Mutational analysis of a minibinder against phosphoglycerate mutase

The site on phosphoglycerate mutase from Propionibacteriales posed a mixed chemical problem: exposed hydrophobic side chains lay among charged ones, beside a polar pocket. A binder had to cover the former while compensating for any water displaced from polar groups. All structures and binding effects described here were computed and would need experimental confirmation.

Target sequence: MLLHLIRHGQTDSNVNHLLDTAHPGAPLNWTGLGQAETLVQRLAGAEIEAVFSSDLVRAVQTATPLAAARGLEVVQDRRFREIPAGVEEMNPDWDRYTRMLLRWIEDMEHTIEGGESGNQVLARFDAGVAEIASVHRSAVIVSHGAMLGVWLTMRGGVDPSVVGRLDNTAVIVLDGHPGSGWEIISLAEL

Starting 84-residue minibinder: SLLRALLKASLRREPSGRQSSLRGMFLLVLKAFEKGGVDDDDDEEEEAAAADVSDEELSERYAEAVESASKKEIDAVSNYFGAN

Predicted starting complex, target first:
Amino acid sequence: MLLHLIRHGQTDSNVNHLLDTAHPGAPLNWTGLGQAETLVQRLAGAEIEAVFSSDLVRAVQTATPLAAARGLEVVQDRRFREIPAGVEEMNPDWDRYTRMLLRWIEDMEHTIEGGESGNQVLARFDAGVAEIASVHRSAVIVSHGAMLGVWLTMRGGVDPSVVGRLDNTAVIVLDGHPGSGWEIISLAEL
Amino acid sequence: SLLRALLKASLRREPSGRQSSLRGMFLLVLKAFEKGGVDDDDDEEEEAAAADVSDEELSERYAEAVESASKKEIDAVSNYFGAN
Repeated sequence: MLLHLIRHGQTDSNVNHLLDTAHPGAPLNWTGLGQAETLVQRLAGAEIEAVFSSDLVRAVQTATPLAAARGLEVVQDRRFREIPAGVEEMNPDWDRYTRMLLRWIEDMEHTIEGGESGNQVLARFDAGVAEIASVHRSAVIVSHGAMLGVWLTMRGGVDPSVVGRLDNTAVIVLDGHPGSGWEIISLAEL
Repeated sequence: SLLRALLKASLRREPSGRQSSLRGMFLLVLKAFEKGGVDDDDDEEEEAAAADVSDEELSERYAEAVESASKKEIDAVSNYFGAN
């Protein structure tokens, strides 16, 4: 199946470098609303049977123009939420959050207070992808920077040396299935 | 293991593509590996020495390297993960 992974558009939390991970989250700012509109044309040639998003406001807003242009609903799913910052929520200093993510390279059970482990975040995203793949030949998931980065590294068949930071509204296209693996078709907007 | 894959990628010189976005992680992995006394510039000998380090030992060294990393070293990695 073809899976289109999209990082949400810009928010003021992105501009201010804040760990904004909790529900409902900041909405898209003016730049982010414009970025969301660009997805309509950028994906015009893609076959898309369904549009899914995290239930955080910024992800729903990013998915909405694309879904509307195709006569589809945005299916919200909390399993596609950002990796929670826990006690670091809204911190402009990402030191502890980044160290947590680095620890997952050797210890997927590591966590910070109030957060999830690497195994927990992968399990919930995997479950969402598996449900989509059981029904659809092509779909969109709008999710978040850290969540997509971790999932692409651990599941997406992506060599860590080729995955860069995903820009707001970056689109990654994969072909494959859960269990048999994924191949990168396109790395737009790295 | 992922750590092994990262070590192998880190030992390659002048890598192509988007490796600059992962430079911080590569430096941390190399720092962990170098604590084992490998300081030879020969790529083939470095790869052979890497195979002699157990996964458990590499993991312990890596965990220490992350724990002792400076704020500058951590900041170099934070852009790769991009929160929000």

Each variant was compared with its parent, the best design at that point. Mutations are in the binder, and residues in three-letter form belong to the target unless labelled otherwise.

The first variant changed serine 21 to threonine and isoleucine 74 to arginine. The serine had grazed Val163, Gly164 and Arg165, while the isoleucine, in helix 5, lay against Asp95, Thr98 and Arg99. Bearing these substitutions, the binder was predicted to bind much less strongly. No reliable pose emerged, possibly because of repulsion from Arg99, although neither mutation was isolated.

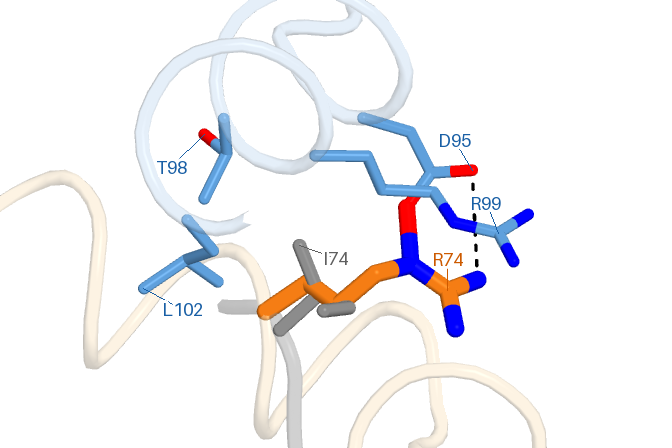
Isoleucine 74 to arginine near Asp95, Thr98 and Arg99, with the old side chain gray, the new one orange and target residues blue. Throughout, dashed lines are the polar contacts of just the one model drawn; the discussion ignores those that don't recur across predictions.

Leucine 28 to glutamate was paired with valine 66 to leucine. The original leucine had brushed Leu102, and the valine sat against Arg99, Leu102 and Arg103. The pair likely made the binder looser than the parent. The glutamate found no stable partner, position 66 lost its packing against Arg99, and the binder shifted, suggesting that the added charge or bulk fitted poorly.

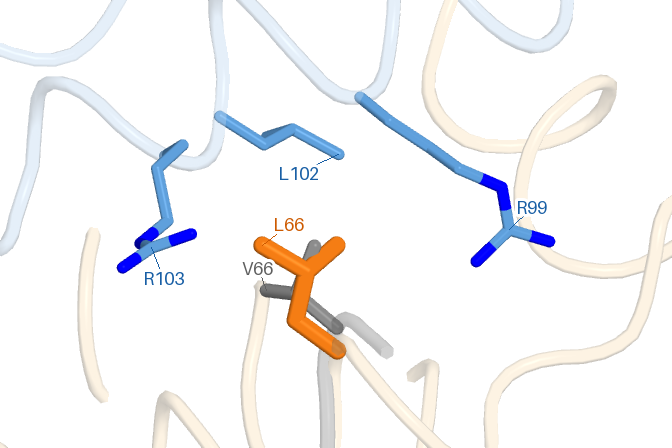
Valine 66 to leucine beside Arg99, Leu102 and Arg103.

Tyrosine 62 to tryptophan altered a helix 4 residue that contacted Leu102, Ile105 and Glu106. Predicted binding was essentially unchanged. Tryptophan kept those contacts, including a hydrogen bond to the Leu102 backbone, so the larger ring apparently added little. The tyrosine was retained.

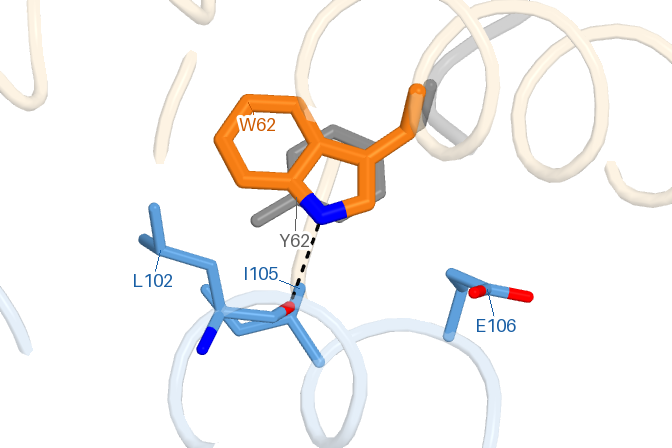
Tyrosine 62 to tryptophan beside Leu102, Ile105 and Glu106.

Phenylalanine 81 to leucine accompanied alanine 83 to isoleucine. The ring had rested on Leu101 and Val150, and the alanine on Trp94 and Tyr97. The change was about neutral for modelled binding and was not kept. The leucine made only glancing contacts while the isoleucine reached Leu101, so loss and gain may have cancelled.

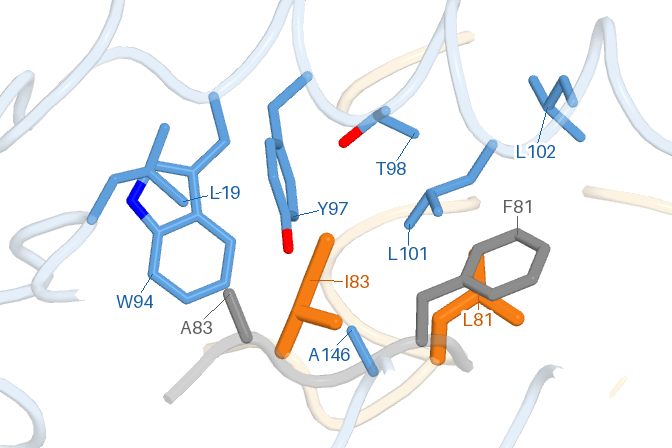
Phenylalanine 81 to leucine and alanine 83 to isoleucine near Trp94, Tyr97 and Leu101.

Tyrosine 80 to phenylalanine was combined with glycine 82 to asparagine. The tyrosine had hydrogen-bonded to Thr153, and the glycine to the Ala146 backbone. With both substitutions, the binder was expected to bind about as strongly as the parent, which was retained. The asparagine reached Arg7, Arg165 and Leu166, perhaps offsetting the lost Thr153 bond.

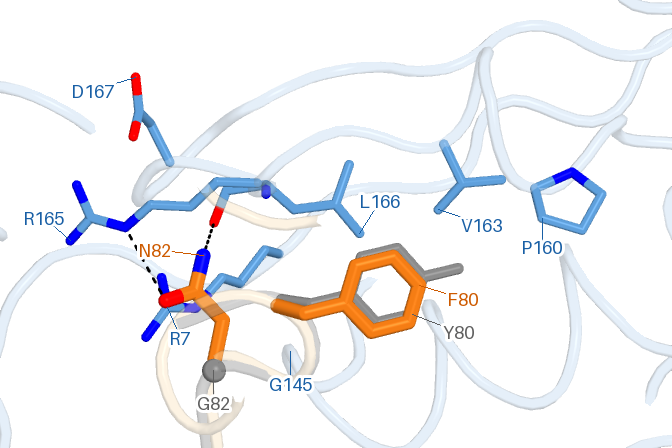
Tyrosine 80 to phenylalanine and glycine 82 to asparagine near Arg7, Val163, Arg165 and Leu166.

Leucine 22 to phenylalanine enlarged a helix 2 residue lying against Pro160 and Ser161. It likely produced a looser binder. The ring settled on Trp104, Ile105 and Met154 in a shifted pose that cost helix 1 contacts, suggesting that it could not be accommodated in place.

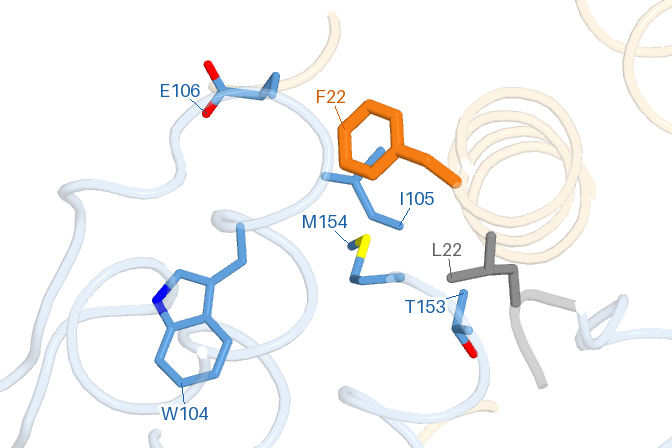
Leucine 22 to phenylalanine near Trp104, Ile105 and Met154, with the old binder overlaid on the new pose.

Alanine 63 to lysine came with glycine 82 to asparagine. The alanine had only skirted Arg103 and Glu106, and the glycine bonded to the Ala146 backbone. Predicted binding improved, and this variant became the parent. The lysine lay against Arg103 despite their like charges, and the asparagine hydrogen-bonded to Arg7, Arg165 and the Leu166 backbone. The binder shifted, trading helix 1 contacts for helix 2 packing against Leu102, Ile105 and Pro160. Polar anchoring and reseating may both have contributed, but neither mutation could be credited alone.

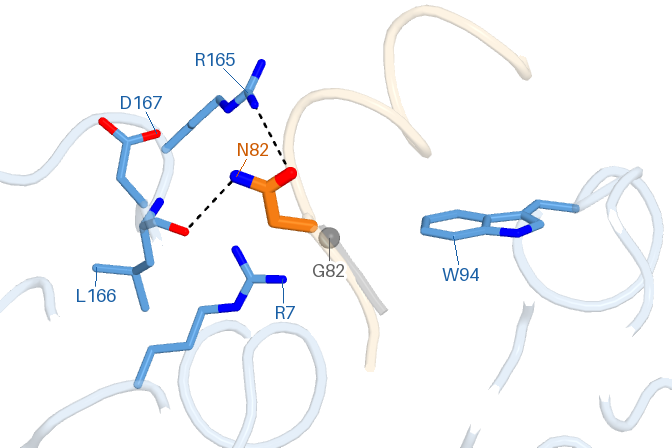
Glycine 82 to asparagine beside Arg7, Arg165 and Leu166.

Valine 66 to aspartate replaced a side chain nestled among Arg99, Leu102 and Arg103. The change severely hurt predicted binding. The binder could not be placed with confidence. Despite the nearby arginines, the position probably needed nonpolar packing, which would make a carboxylate costly to bury.

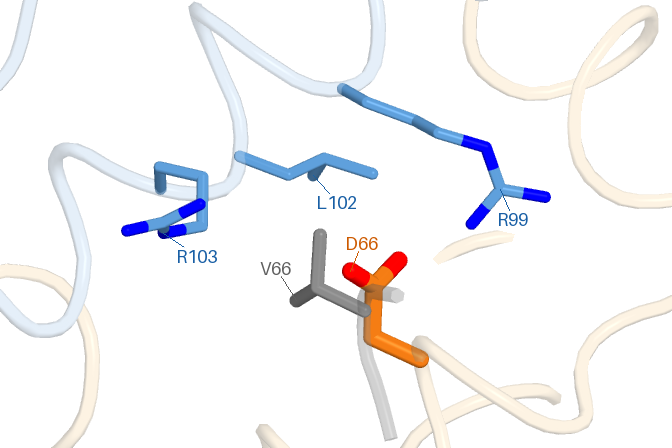
Valine 66 to aspartate beside Arg99, Leu102 and Arg103.

Tyrosine 80 to phenylalanine altered a residue that now hydrogen-bonded to the Pro160 backbone and leaned on Gly164. Bearing this substitution, the binder was predicted to bind more strongly, and it became the parent. The ring stayed on Gly164, and binder Arg18 gained contact with Glu106. In this pose, the hydroxyl may not have repaid its desolvation.

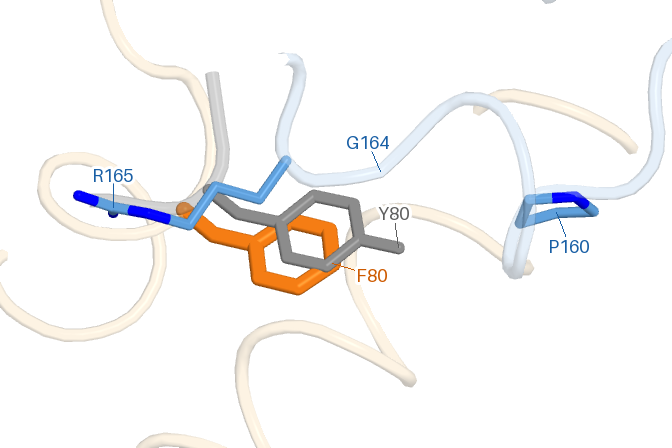
Tyrosine 80 to phenylalanine beside Pro160, Gly164 and Arg165.

Glycine 24 to glutamine added a side chain where helix 2 skimmed Thr153 and Pro160. It likely made the binder far looser. The glutamine made only marginal contacts, while binder Arg18 and Leu22 lost packing against Glu106 and Met154, respectively. Crowding may have unsettled the helix.

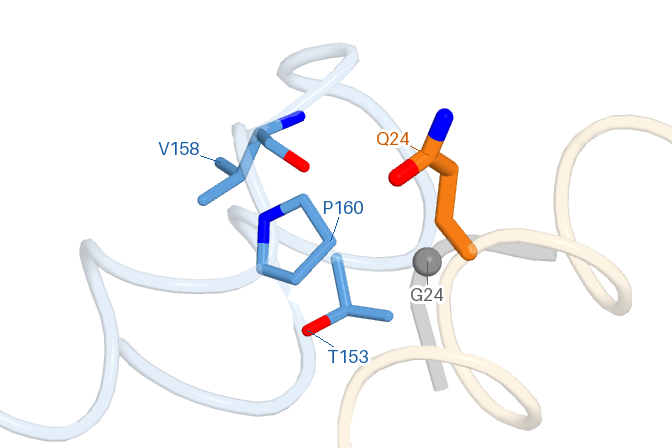
Glycine 24 to glutamine near Thr153, Val158 and Pro160.

Serine 21 to proline was then paired with glycine 24 to glutamine. Both original residues lightly touched Thr153, with the serine also near Met154 and the glycine near Pro160. Computed binding weakened relative to the parent. The proline met Met154 and the glutamine met Pro160, but binder Leu22 and Leu27 lost those partners, suggesting that the new contacts displaced better ones.

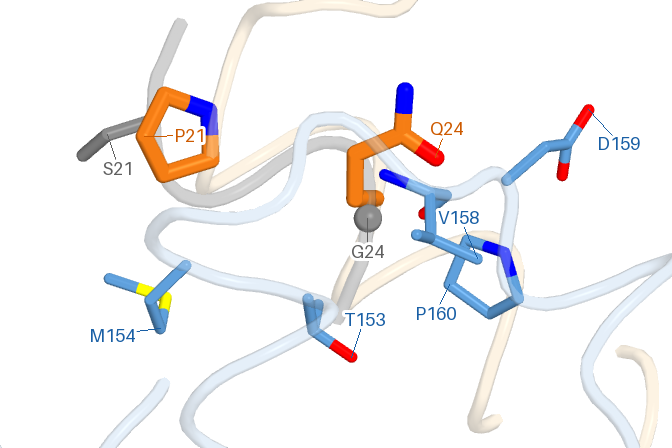
Serine 21 to proline and glycine 24 to glutamine near Thr153, Met154 and Pro160.

Methionine 25 to valine accompanied phenylalanine 81 to tyrosine. The methionine had spanned Ile105 and Met154, and the phenylalanine covered Leu101. The change hurt modelled binding. The valine kept only Ile105, and the tyrosine contacted Gly149 instead of Leu101. Either loss of hydrophobic packing could have been responsible.

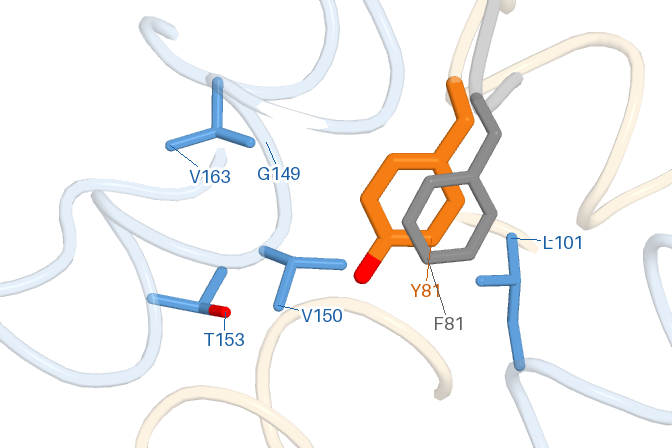
Phenylalanine 81 to tyrosine near Leu101, Gly149 and Val150.

Phenylalanine 26 to isoleucine was combined with serine 78 to alanine. The ring had touched Ile105, and the serine Trp94 and Thr98. With these substitutions, the binder was expected to bind far less strongly. The Ile105 and Trp94 contacts survived, but position 78 lost Thr98, and a shift broke the contacts of binder Leu27 with Pro160 and binder Leu28 with Thr153. Either mutation might have unseated helix 2.

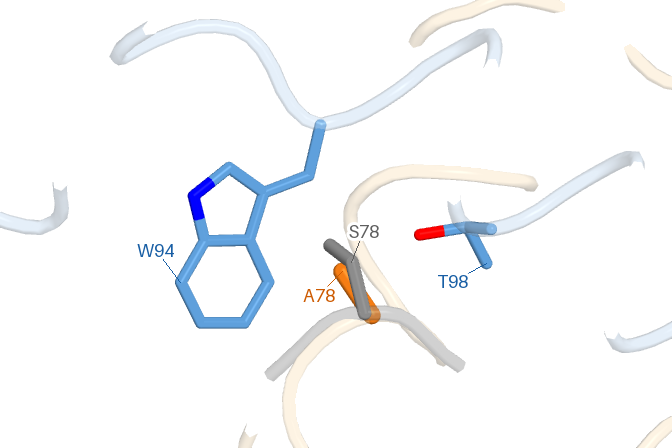
Serine 78 to alanine beside Trp94 and Thr98.

Leucine 22 to phenylalanine recurred, with the leucine now resting on Ile105 and Met154. It likely gave a much looser binder. The ring moved to Ser161, and other helix 2 contacts with Glu106, Thr153 and Pro160 disappeared. As before, it seemed too bulky for the leucine's place.

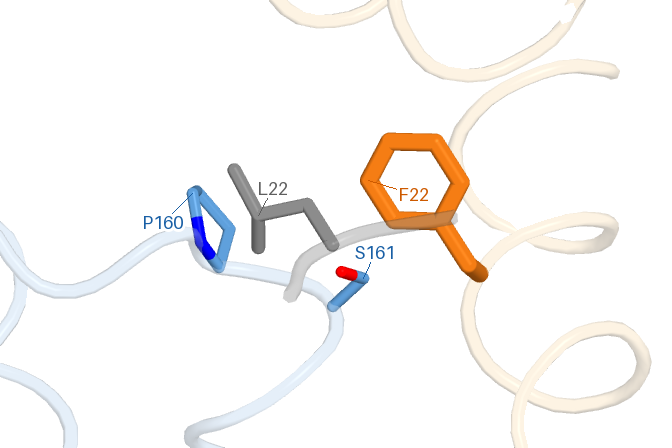
Leucine 22 to phenylalanine near Pro160 and Ser161, with the old binder overlaid on the new pose.

Serine 21 to proline came with alanine 83 to isoleucine. The serine had brushed Thr153 and Met154, and the alanine lay against Trp94 and Tyr97. Predicted binding was greatly weakened. The isoleucine added contacts with Arg7, Asn14 and Ala146, but the proline had no lasting partner and the pose changed. Separation of binder Leu22 from Ile105 and Met154 may have outweighed those gains.

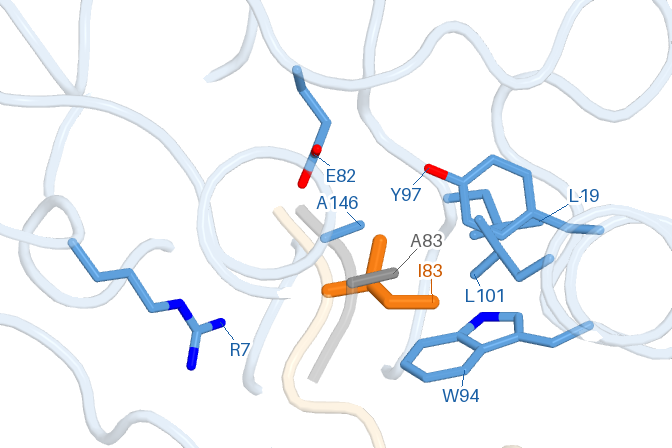
Alanine 83 to isoleucine near Arg7, Trp94, Tyr97 and Ala146.

Serine 21 to proline was also made alone, at the same light contact with Thr153 and Met154. The change sharply hurt computed binding. The proline only grazed Ser161, and binder Leu22 again lost its partners in a shifted pose. Proline, which lacks a backbone hydrogen-bond donor, may have distorted helix 2 and could account for the preceding result. The contacts did not clearly explain its milder effect alongside glutamine at position 24.

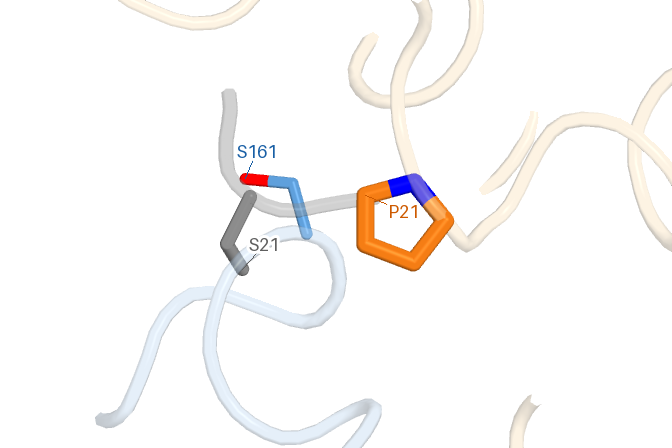
Serine 21 to proline near Ser161, with the old binder overlaid on the new pose.

Leucine 3 to arginine was paired with arginine 18 to tyrosine. The leucine had scarcely reached Leu102, whereas the original arginine hydrogen-bonded to the Ile105 backbone and lay along Glu106. Bearing both substitutions, the binder was predicted to bind much less strongly. Neither new residue held a stable contact. Losing the arginine's interactions was the more plausible cause, although the mutations were not separated.

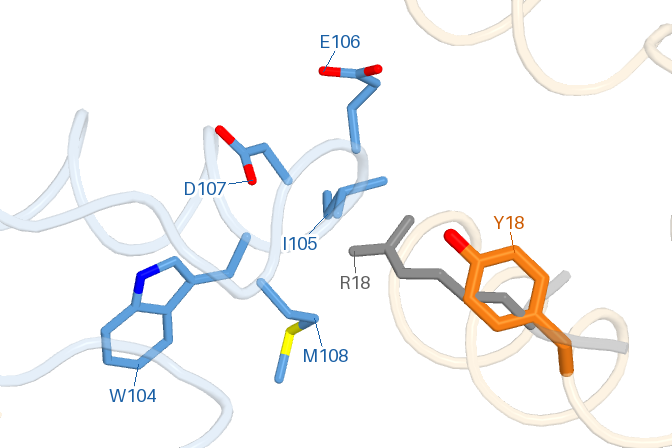
Arginine 18 to tyrosine near Ile105, Glu106 and Asp107.

The best design carried alanine 63 to lysine, tyrosine 80 to phenylalanine and glycine 82 to asparagine. Its interface was modelled confidently, and its predicted binding was far better than that of the starting design.

Final sequence: SLLRALLKASLRREPSGRQSSLRGMFLLVLKAFEKGGVDDDDDEEEEAAAADVSDEELSERYKEAVESASKKEIDAVSNFFNAN

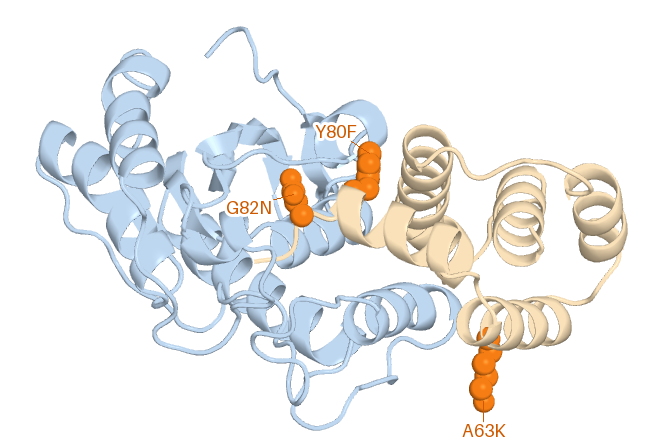
The final complex, with the target pale blue, the binder pale orange and side chains that differ from the start as orange spheres.

Overall, the predictions favored broad hydrophobic coverage joined to a polar tail. On helix 2, binder Leu22, Met25 and Phe26 covered the patch around Ile105 and Met154, binder Leu27 and Leu28 covered Pro160, and binder Arg18 supplied a hydrogen bond. Elsewhere, the preferred binder had an aromatic ring at position 62, aliphatic side chains at 66 and 74 against the target helix bearing Arg99, and phenylalanines at 80 and 81. Binder Asn82, adopted together with lysine at 63, joined binder Asn84 in hydrogen bonding around Arg7. The predictions argued against proline at binder position 21, phenylalanine at 22, glutamine in place of glycine at 24 and negative charge at 66. Less certainly, because the mutations came in pairs, they also disfavored replacing the arginine at 18, shrinking 25 or 26, and adding charge at 28 or 74.